User: What chemical problem does a binder face on this phasin domain-containing protein from Alphaproteobacteria?

The target sequence is: MIDDIENMPNGDVAVQRNLRRSFSGLRDILTRLPEDRMMEAELVAEQSKAFLETASQSRVNQTMIRSASAGLRQAAERLDDVAPRVLELCRQITDQVE

The starting nanobody is: QVQLQESGGGLVQAGGSLRLSCAVSGSVFSLYTMDWYRQAPGKQRELVASLPVYGNTNYADSVKGRFTITRDNAKNTVYLQMNSLKPEDTAVYYCHAKWDELFGSPGDPDYWGQGTQVTVSS

Predicted complex (target, then binder):
């Protein structure tokens, strides 16, 4: 199945490349977190999935995007004490679509 | 450093059911596509079921409607529910993890369990 990043309504080659880079960075951070923070890491991963599912819909509107973006950023904020770059990467991700 | 351990295999009569489990440790579970493969004696290893982080599950044609792959994020466990088993389902079943398309890059490693034997008798 084609990657949802490739199917996004407003995605061009530069947007797709930036998103892949940001998600790769997110992966590297989340996999290195302390074991007692893995539940928060899982929440960020799950919200990343929800964000992309929303953003790849053919009839997506700004309200849907903002809601999904808020969910992902809120998950990322839970890790600000140990990994503030998680939120930075999630903002980069959501900015590519908003 | 992902570790995969299968369990739940055994001997079962044709028409019966088994549920396989695969415990996943060592990393963030939701970053991986989880698959089940099987290898019967004298045959090549084949994909049975695939469960990506997002998107649709995929099944081999030979098991559609009989097998169901699921995951339990709270337990970091993937399951394969196998119903209406046939002698042709006899194989070693392997759990497999790879970085999901969203989070992966070319050249990333994948991970395999040691396998669990399923034997379906007539």
């Amino acid at each position: 199945m084609i990657d949802d990043i490739e199917n996004m309504p407003n995605g061009d080659v530069a947007v797709q490349r930036n998103l892949r880079r940001s998600f790769s960075g997110l992966r590297d951070i989340l996999t290195r977190l302390p074991e007692d923070r893995m539940m928060e890491a899982e929440l960020v991963a799950e919200q990343s999935k929800a964000f992309l599912e929303t953003a790849s819909q053919s009839r997506v509107n700004q309200t849907m995007i903002r809601s999904a973006s808020a969910g992902l950023r809120q998950a990322a904020e839970r890790l600000d004490d140990v990994a503030p770059r998680v939120l930075e990467l999630c903002r980069q991700i959501t900015d590519q679509v908003e | 450093q992902v570790q995969l351990q299968e369990s739940g295999g055994g001997l079962v009569q044709a028409g019966g059911s088994l549920r396989l489990s695969c415990a996943v440790s060592g990393s963030v579970f939701s970053l991986y596509t989880m698959d089940w493969y099987r290898q019967a004696p004298g045959k090549q290893r084949e994909l049975v079921a695939s469960l990506p982080v997002y998107g649709n599950t995929n099944y081999a044609d030979s098991v559609k409607g009989r097998f169901t792959i699921t995951r339990d994020n709270a337990k970091n466990t993937v399951y394969l529910q196998m119903n209406s088993l046939k002698p042709e389902d006899t194989a070693v079943y392997y759990c497999h993890a790879k970085w999901d398309e969203l989070f992966g890059s070319p050249g990333d490693p994948d991970y395999w369990g040691q396998g669990t034997q399923v034997t379906v008798s007539s």

Model: The site is mostly helical and mixes hydrophobic side chains with charges of both signs, so a binder must cover the former without burying the latter unpaired. Every structure and binding outcome here comes from a model, not a measurement.

With both chains numbered sequentially, not by an antibody scheme, CDR1 starts near the target's Met38 and Glu42, CDR2 near its Lys49 and Glu53, and CDR3 near its Phe23 and Arg27.

User: Does the nanobody variant with S30F and W99Q show enhanced predicted affinity over the parent sequence, the best design so far?

Model: No, greatly diminished, and the model cannot place it reliably. In the parent, CDR1's Ser30 hydrogen bonds to the target's Glu42, while CDR3's Trp99 lies against the target's Arg27 and Thr31. Losing either the hydroxyl or the broad ring could be responsible.

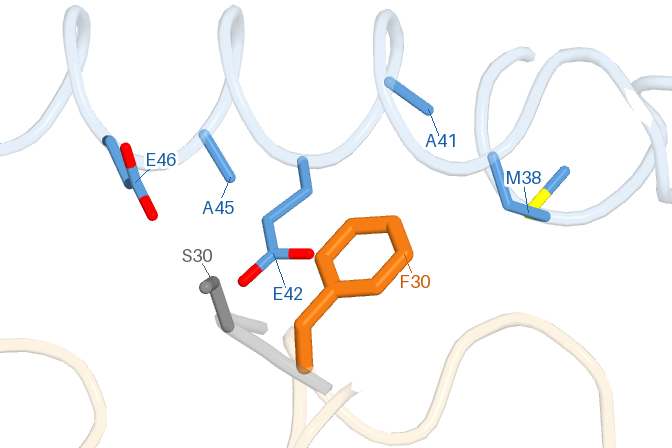
S30F near the target's Glu42 and Glu46, with the old side chain gray, the new one orange and target residues blue. The close-ups each come from a single predicted structure, whose polar contacts are dashed; the text goes by what most predictions agree on, which may be fewer bonds.

User: Rank L31S with V53E against the parent. Which is predicted to bind more strongly?

Model: The parent, by far; the variant's position is uncertain. Leu31 in CDR1 only grazes the target's Thr31 and Ala45, and Val53 in CDR2 meets the target's Lys49 through packing and a backbone hydrogen bond. Both become polar, but such light contacts hardly explain the drop.

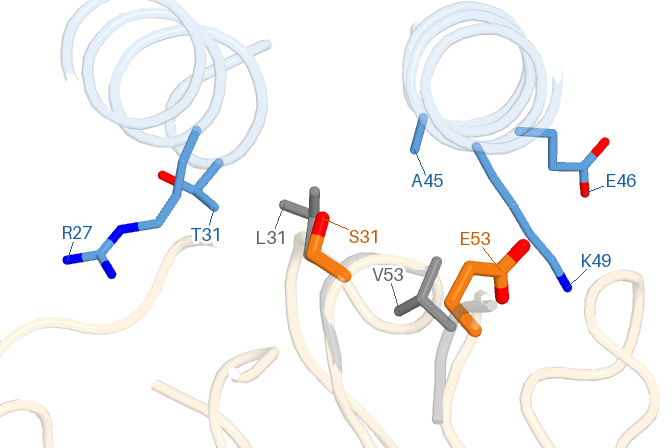
L31S and V53E overlaid on the parent's pose, near the target's Thr31, Ala45 and Lys49.

User: Might S30G with F103M be expected to bind more poorly?

Model: Yes, much poorer binding is expected, without a dependable pose. Glycine removes Ser30's hydroxyl. Phe103 in CDR3 rests against the target's Phe23 and Arg27, with a backbone hydrogen bond to the latter, and flexible methionine may replace its flat ring badly.

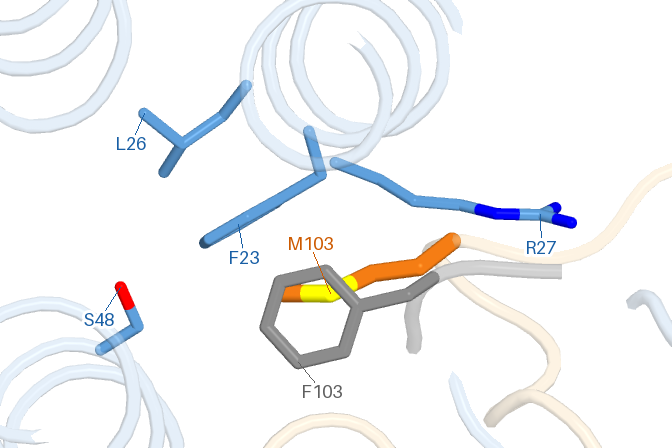
F103M beside the target's Phe23, Leu26 and Arg27.

User: Do S27Y and F103Q enhance predicted affinity?

Model: No, it falls steeply, and no convincing complex emerges. CDR1's Ser27 only brushes the target's Thr31, whereas glutamine puts a polar amide where Phe103 covers the target's Phe23. That seems the likelier cost, though tyrosine's bulk may contribute.

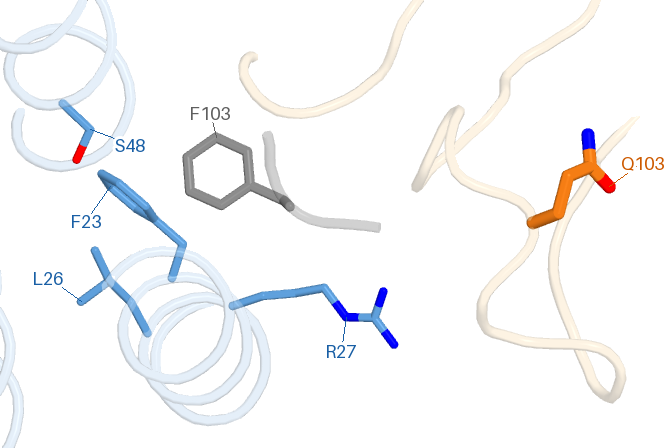
F103Q overlaid on the parent's pose, near the target's Phe23 and Arg27.

User: Which ranks higher for predicted binding, S30N with L31N or the parent?

Model: The parent, by a wide margin, with the variant's placement unresolved. Asparagine can hydrogen bond, but may not reach the target's Glu42 with Ser30's geometry. The second substitution also removes Leu31's hydrophobic side chain.

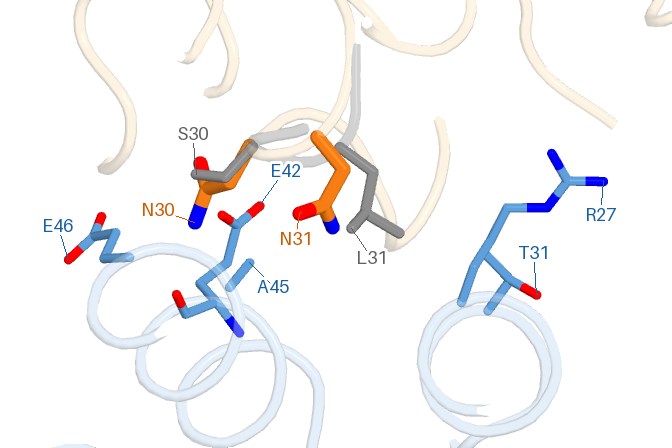
S30N and L31N overlaid on the parent's pose, near the target's Thr31, Glu42 and Ala45.

User: Might N56L with F103L be expected to weaken binding?

Model: Yes, weaker binding is expected, and the pose is doubtful. CDR2's Asn56 has no lasting contact with the target, so suspicion falls on Phe103. Leucine keeps it hydrophobic but offers the target's Phe23 and Arg27 no aromatic face.

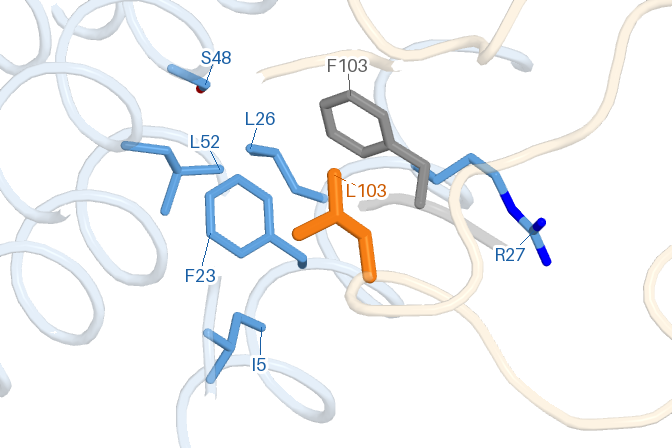
F103L among the target's Phe23, Arg27 and Leu52.

User: Does Y54W with L102P show enhanced predicted affinity?

Model: No, comparable, so the parent stays. In CDR2, tryptophan keeps tyrosine's contacts with the target's Lys49 and Glu53, trades Asp4 for Ala50, and hydrogen bonds to that glutamate. In CDR3, proline meets the target's Phe23 and Leu52 as leucine does. The nanobody's Asp100 gains a salt bridge to Lys49 while its Val53 loses the backbone bond there, so the changes may cancel.

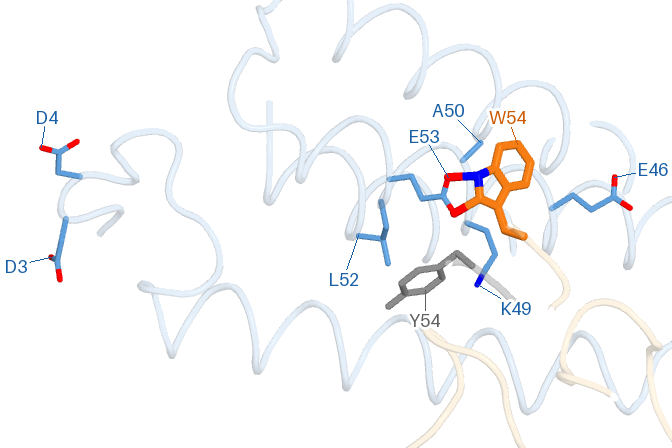
Y54W beside the target's Asp4, Lys49, Ala50 and Glu53.

User: Rank S30R with E101D against the parent for predicted binding.

Model: The parent appears far stronger, and the variant finds no trustworthy pose. Arginine might seem to suit the target's Glu42, but may be too long for Ser30's place. Aspartate keeps the negative charge that CDR3's Glu101 holds near the target's Asp3.

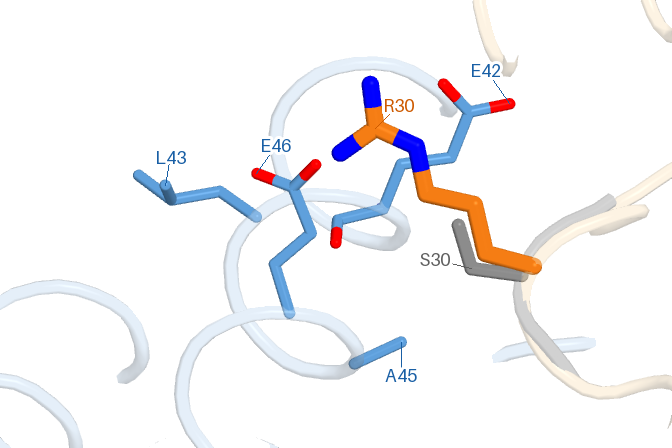
S30R near the target's Glu42, Ala45 and Glu46.

User: Might V53I with G104S be expected to bind more poorly?

Model: No; it should bind better, and becomes the parent. Isoleucine only skims the target's Lys49 and Glu53, without valine's backbone bond. In CDR3, Gly104 grazes the target's Arg27, and serine adds light contact with Arg20 and Ser24. CDR1 also resettles, bringing its Leu31 against that Arg27. Serine may steady its loop, but the contacts do not clearly explain the gain.

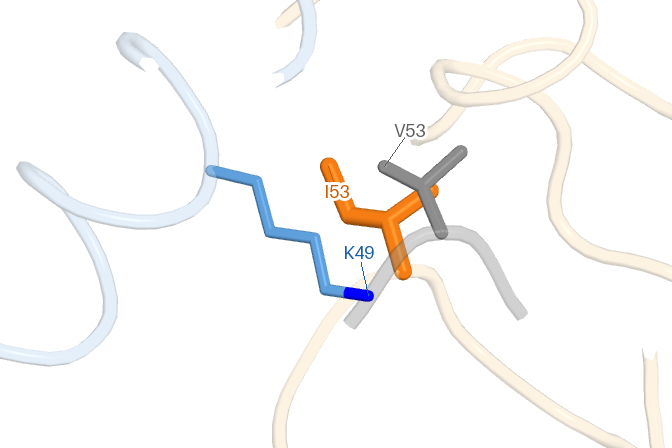
V53I beside the target's Lys49.

User: Do I53S and W99P enhance predicted affinity over this new parent?

Model: No, it is diminished. Ser53 gains a hydrogen bond to the target's Lys49, but Pro99 keeps only the target's Arg27, giving up tryptophan's contact with Thr31. The nanobody's Glu101 also loses a salt bridge to the target's Arg20. These losses apparently outweigh the new bond.

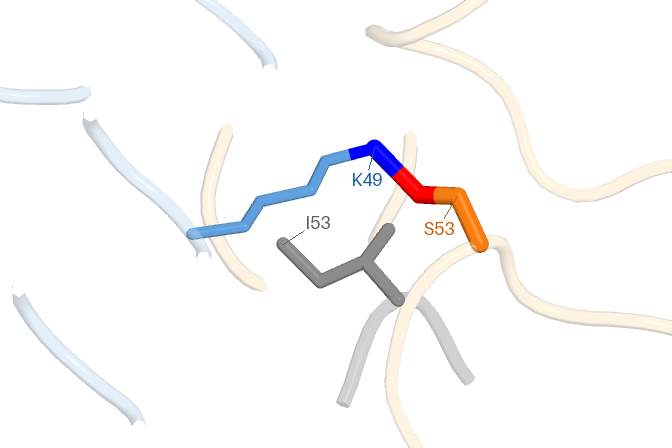
I53S beside the target's Lys49.

User: Which is predicted to bind more strongly, W99P with S104G or the parent?

Model: The parent, by a long way; the variant cannot be positioned with confidence. Proline again removes the ring covering the target's Arg27 and Thr31, and glycine withdraws Ser104's light contacts. The steeper fall hints that Ser104 helps, although position 53 also differs between these two proline variants.

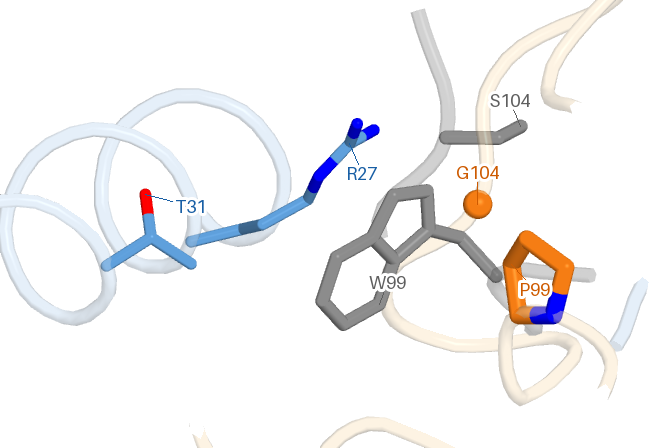
W99P and S104G with the target's Arg27 and Thr31.

User: Might F103Y with D108Q be expected to bind more poorly?

Model: Yes, much more poorly, and with no reliable pose. Phe103 now contacts the target's Phe23, Arg27, Ser48 and Leu52, where an added hydroxyl could be awkward to bury. Glutamine also removes the charge behind the salt bridge from CDR3's Asp108 to the target's Arg27.

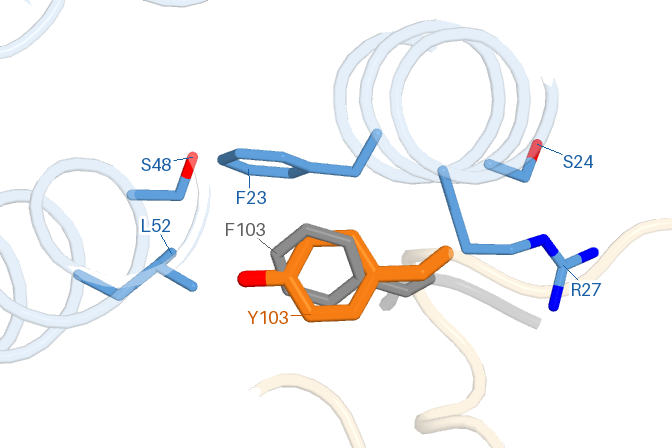
F103Y overlaid on the parent's pose, near the target's Phe23, Arg27, Ser48 and Leu52.

User: Does S27R with D108Y show enhanced predicted affinity?

Model: No, sharply diminished. Arginine keeps Ser27's contact with the target's Met38, hydrogen bonds to the backbone of its Thr31 and Leu33, and pairs with its Glu35. Tyr108 leans on the target's Arg27 and hydrogen bonds to its Asp28, but cannot form aspartate's salt bridge. That bridge may matter more than the added contacts.

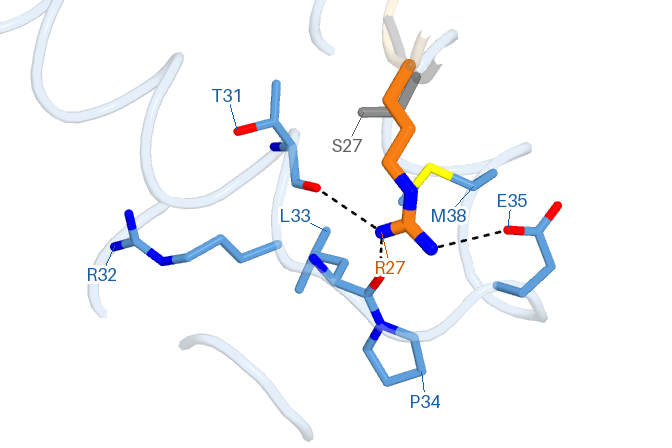
S27R near the target's Thr31, Leu33, Glu35 and Met38.

User: Rank V28T with S30R against the parent for predicted binding.

Model: The parent looks much stronger, and the variant's pose is unsettled. Threonine adds a hydroxyl where CDR1's Val28 nestles against the target's Leu30 and Thr31. Arginine again displaces the compact Ser30 beside the target's Glu42. Either mismatch could be costly.

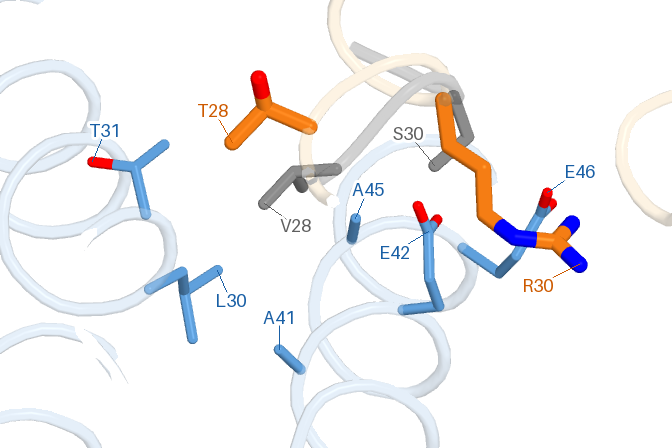
V28T and S30R overlaid on the parent's pose, near the target's Leu30, Thr31 and Glu42.

User: Might I53E with L102I be expected to bind more poorly?

Model: No; it should bind better, and both substitutions carry forward. Ile102 keeps leucine's contacts with the target's Phe23 and Leu52 and exchanges Arg20 for Ser48 and Lys49. The pose shifts, returning the nanobody's Val28 to the target's Met38, Ala41 and Glu42.

The nanobody's new Glu53 replaces a glancing contact with no steady one, though its charge may suit the target's nearby Lys49. Glutamate is evidently tolerated here, which casts suspicion on L31S in the earlier pairing with V53E, albeit in a different parent.

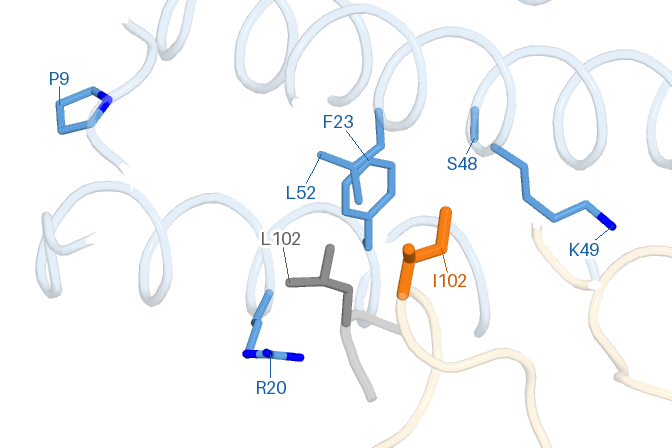
L102I among the target's Phe23, Ser48, Lys49 and Leu52.

User: Do S30N and F103M enhance predicted affinity over the updated parent?

Model: No, it drops heavily, and no credible pose remains. In the shifted complex, Ser30 hydrogen bonds to the target's Glu42 and Glu46, and through the backbone to its Lys49. Asparagine may disturb this network, while methionine removes Phe103's ring from the target's Phe23 and Arg27.

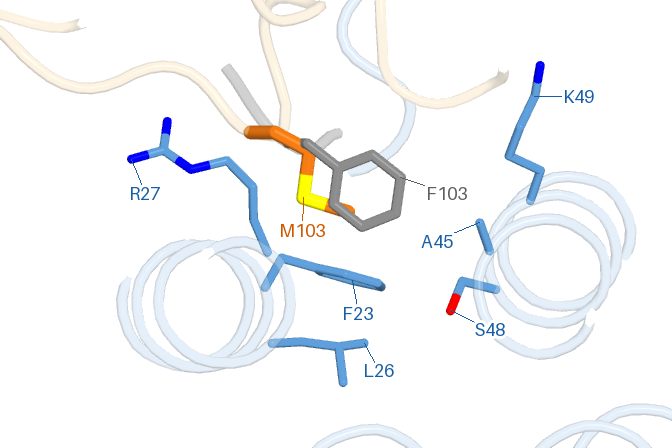
F103M near the target's Phe23, Arg27 and Lys49.

User: Which is predicted to bind more strongly, Y54N with G55R or the parent?

Model: The variant appears stronger and takes over as parent. Asn54 only brushes the target's Glu53, against which tyrosine rests. Arg55, replacing a CDR2 glycine with no stable contact, lies along the target's Met1 and forms a salt bridge with its Asp4. That charge pair plausibly supplies the gain.

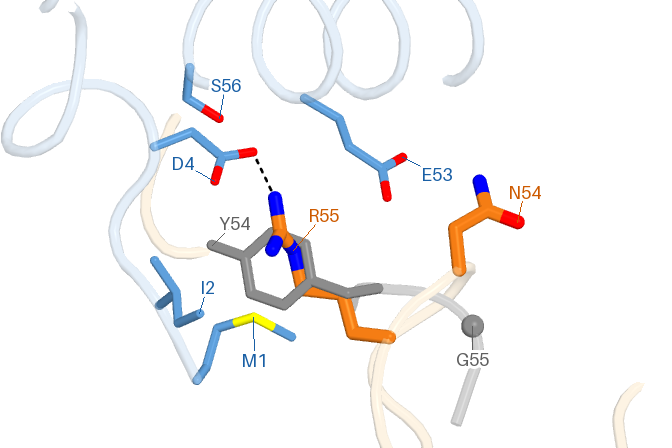
Y54N and G55R near the target's Met1, Asp4 and Glu53.

User: Might S30T with D100W be expected to weaken binding?

Model: Yes, a large loss is expected. Thr30 keeps the bonds to the target's Glu42 and Lys49 but loses the one to Glu46. In CDR3, Asp100 merely grazes Lys49, whereas tryptophan presses against the target's Ile2, Lys49 and Leu52, and the nanobody's Ile102 loses contact with Ser48 and Lys49. Crowding, or removing an acid near that lysine, may add to the cost.

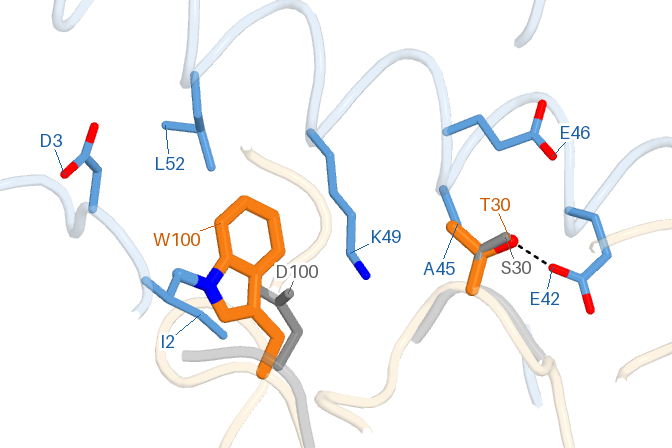
S30T and D100W near the target's Ile2, Glu42, Glu46 and Lys49.

User: Does M34V with N54Y show enhanced predicted affinity?

Model: No, comparable, so neither is kept. Position 34 in CDR1 makes no sustained target contact with either side chain. Tyr54 restores packing against the target's Glu53 without evident benefit, which supports Arg55 as the source of the earlier gain.

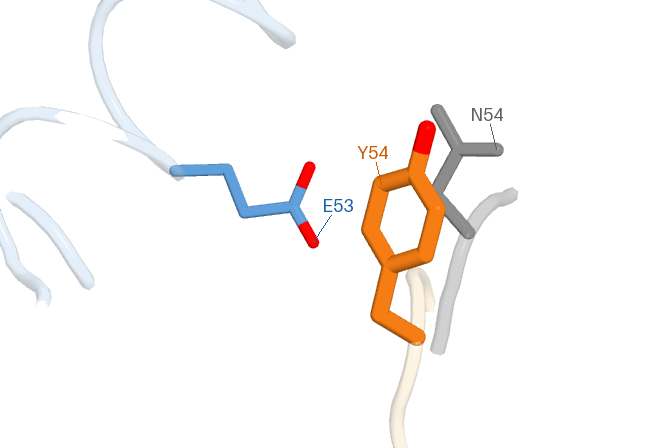
N54Y beside the target's Glu53.

User: Which design is best overall?

Model: The one carrying V53E, Y54N, G55R, L102I and G104S. It is predicted to bind far better than the starting nanobody, with a confidently modelled interface in which its Glu53 now forms a salt bridge with the target's Lys49.

Its sequence is: QVQLQESGGGLVQAGGSLRLSCAVSGSVFSLYTMDWYRQAPGKQRELVASLPENRNTNYADSVKGRFTITRDNAKNTVYLQMNSLKPEDTAVYYCHAKWDEIFSSPGDPDYWGQGTQVTVSS

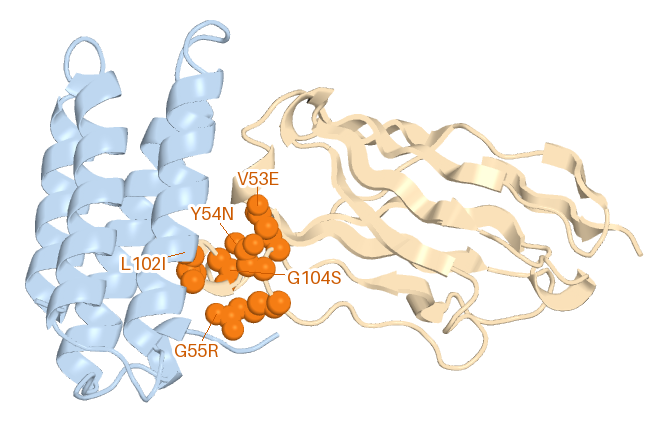
The final complex, with the target pale blue, the nanobody pale orange and side chains that differ from the start as orange spheres.

User: What does this target want from a binder?

Model: The predictions favor keeping the CDR1 and CDR3 anchors while tuning their surroundings, though paired substitutions leave individual roles inferred. In CDR1, that means hydrophobic Val28 against the target's Leu30, Met38 and Ala41, a small Ser30 bonding to its Glu42 and Glu46, and probably Leu31 beside its Ala45.

In CDR3, they favor aromatic Trp99 and Phe103 around the target's Arg27, with Asp108 balancing that charge. A compact hydrophobic residue at 102, such as isoleucine, suits the target's Phe23 and Leu52, and serine is the favored choice at 104. CDR2 is more adaptable: position 54 accepts several side chains, while an acid at 53 and arginine at 55 complement the target's Lys49 and Asp4.

The predictions argue against replacing Ser30, Trp99, Phe103 or Asp108, since every variant that does so fares worse, even with a similar side chain or extra contacts elsewhere.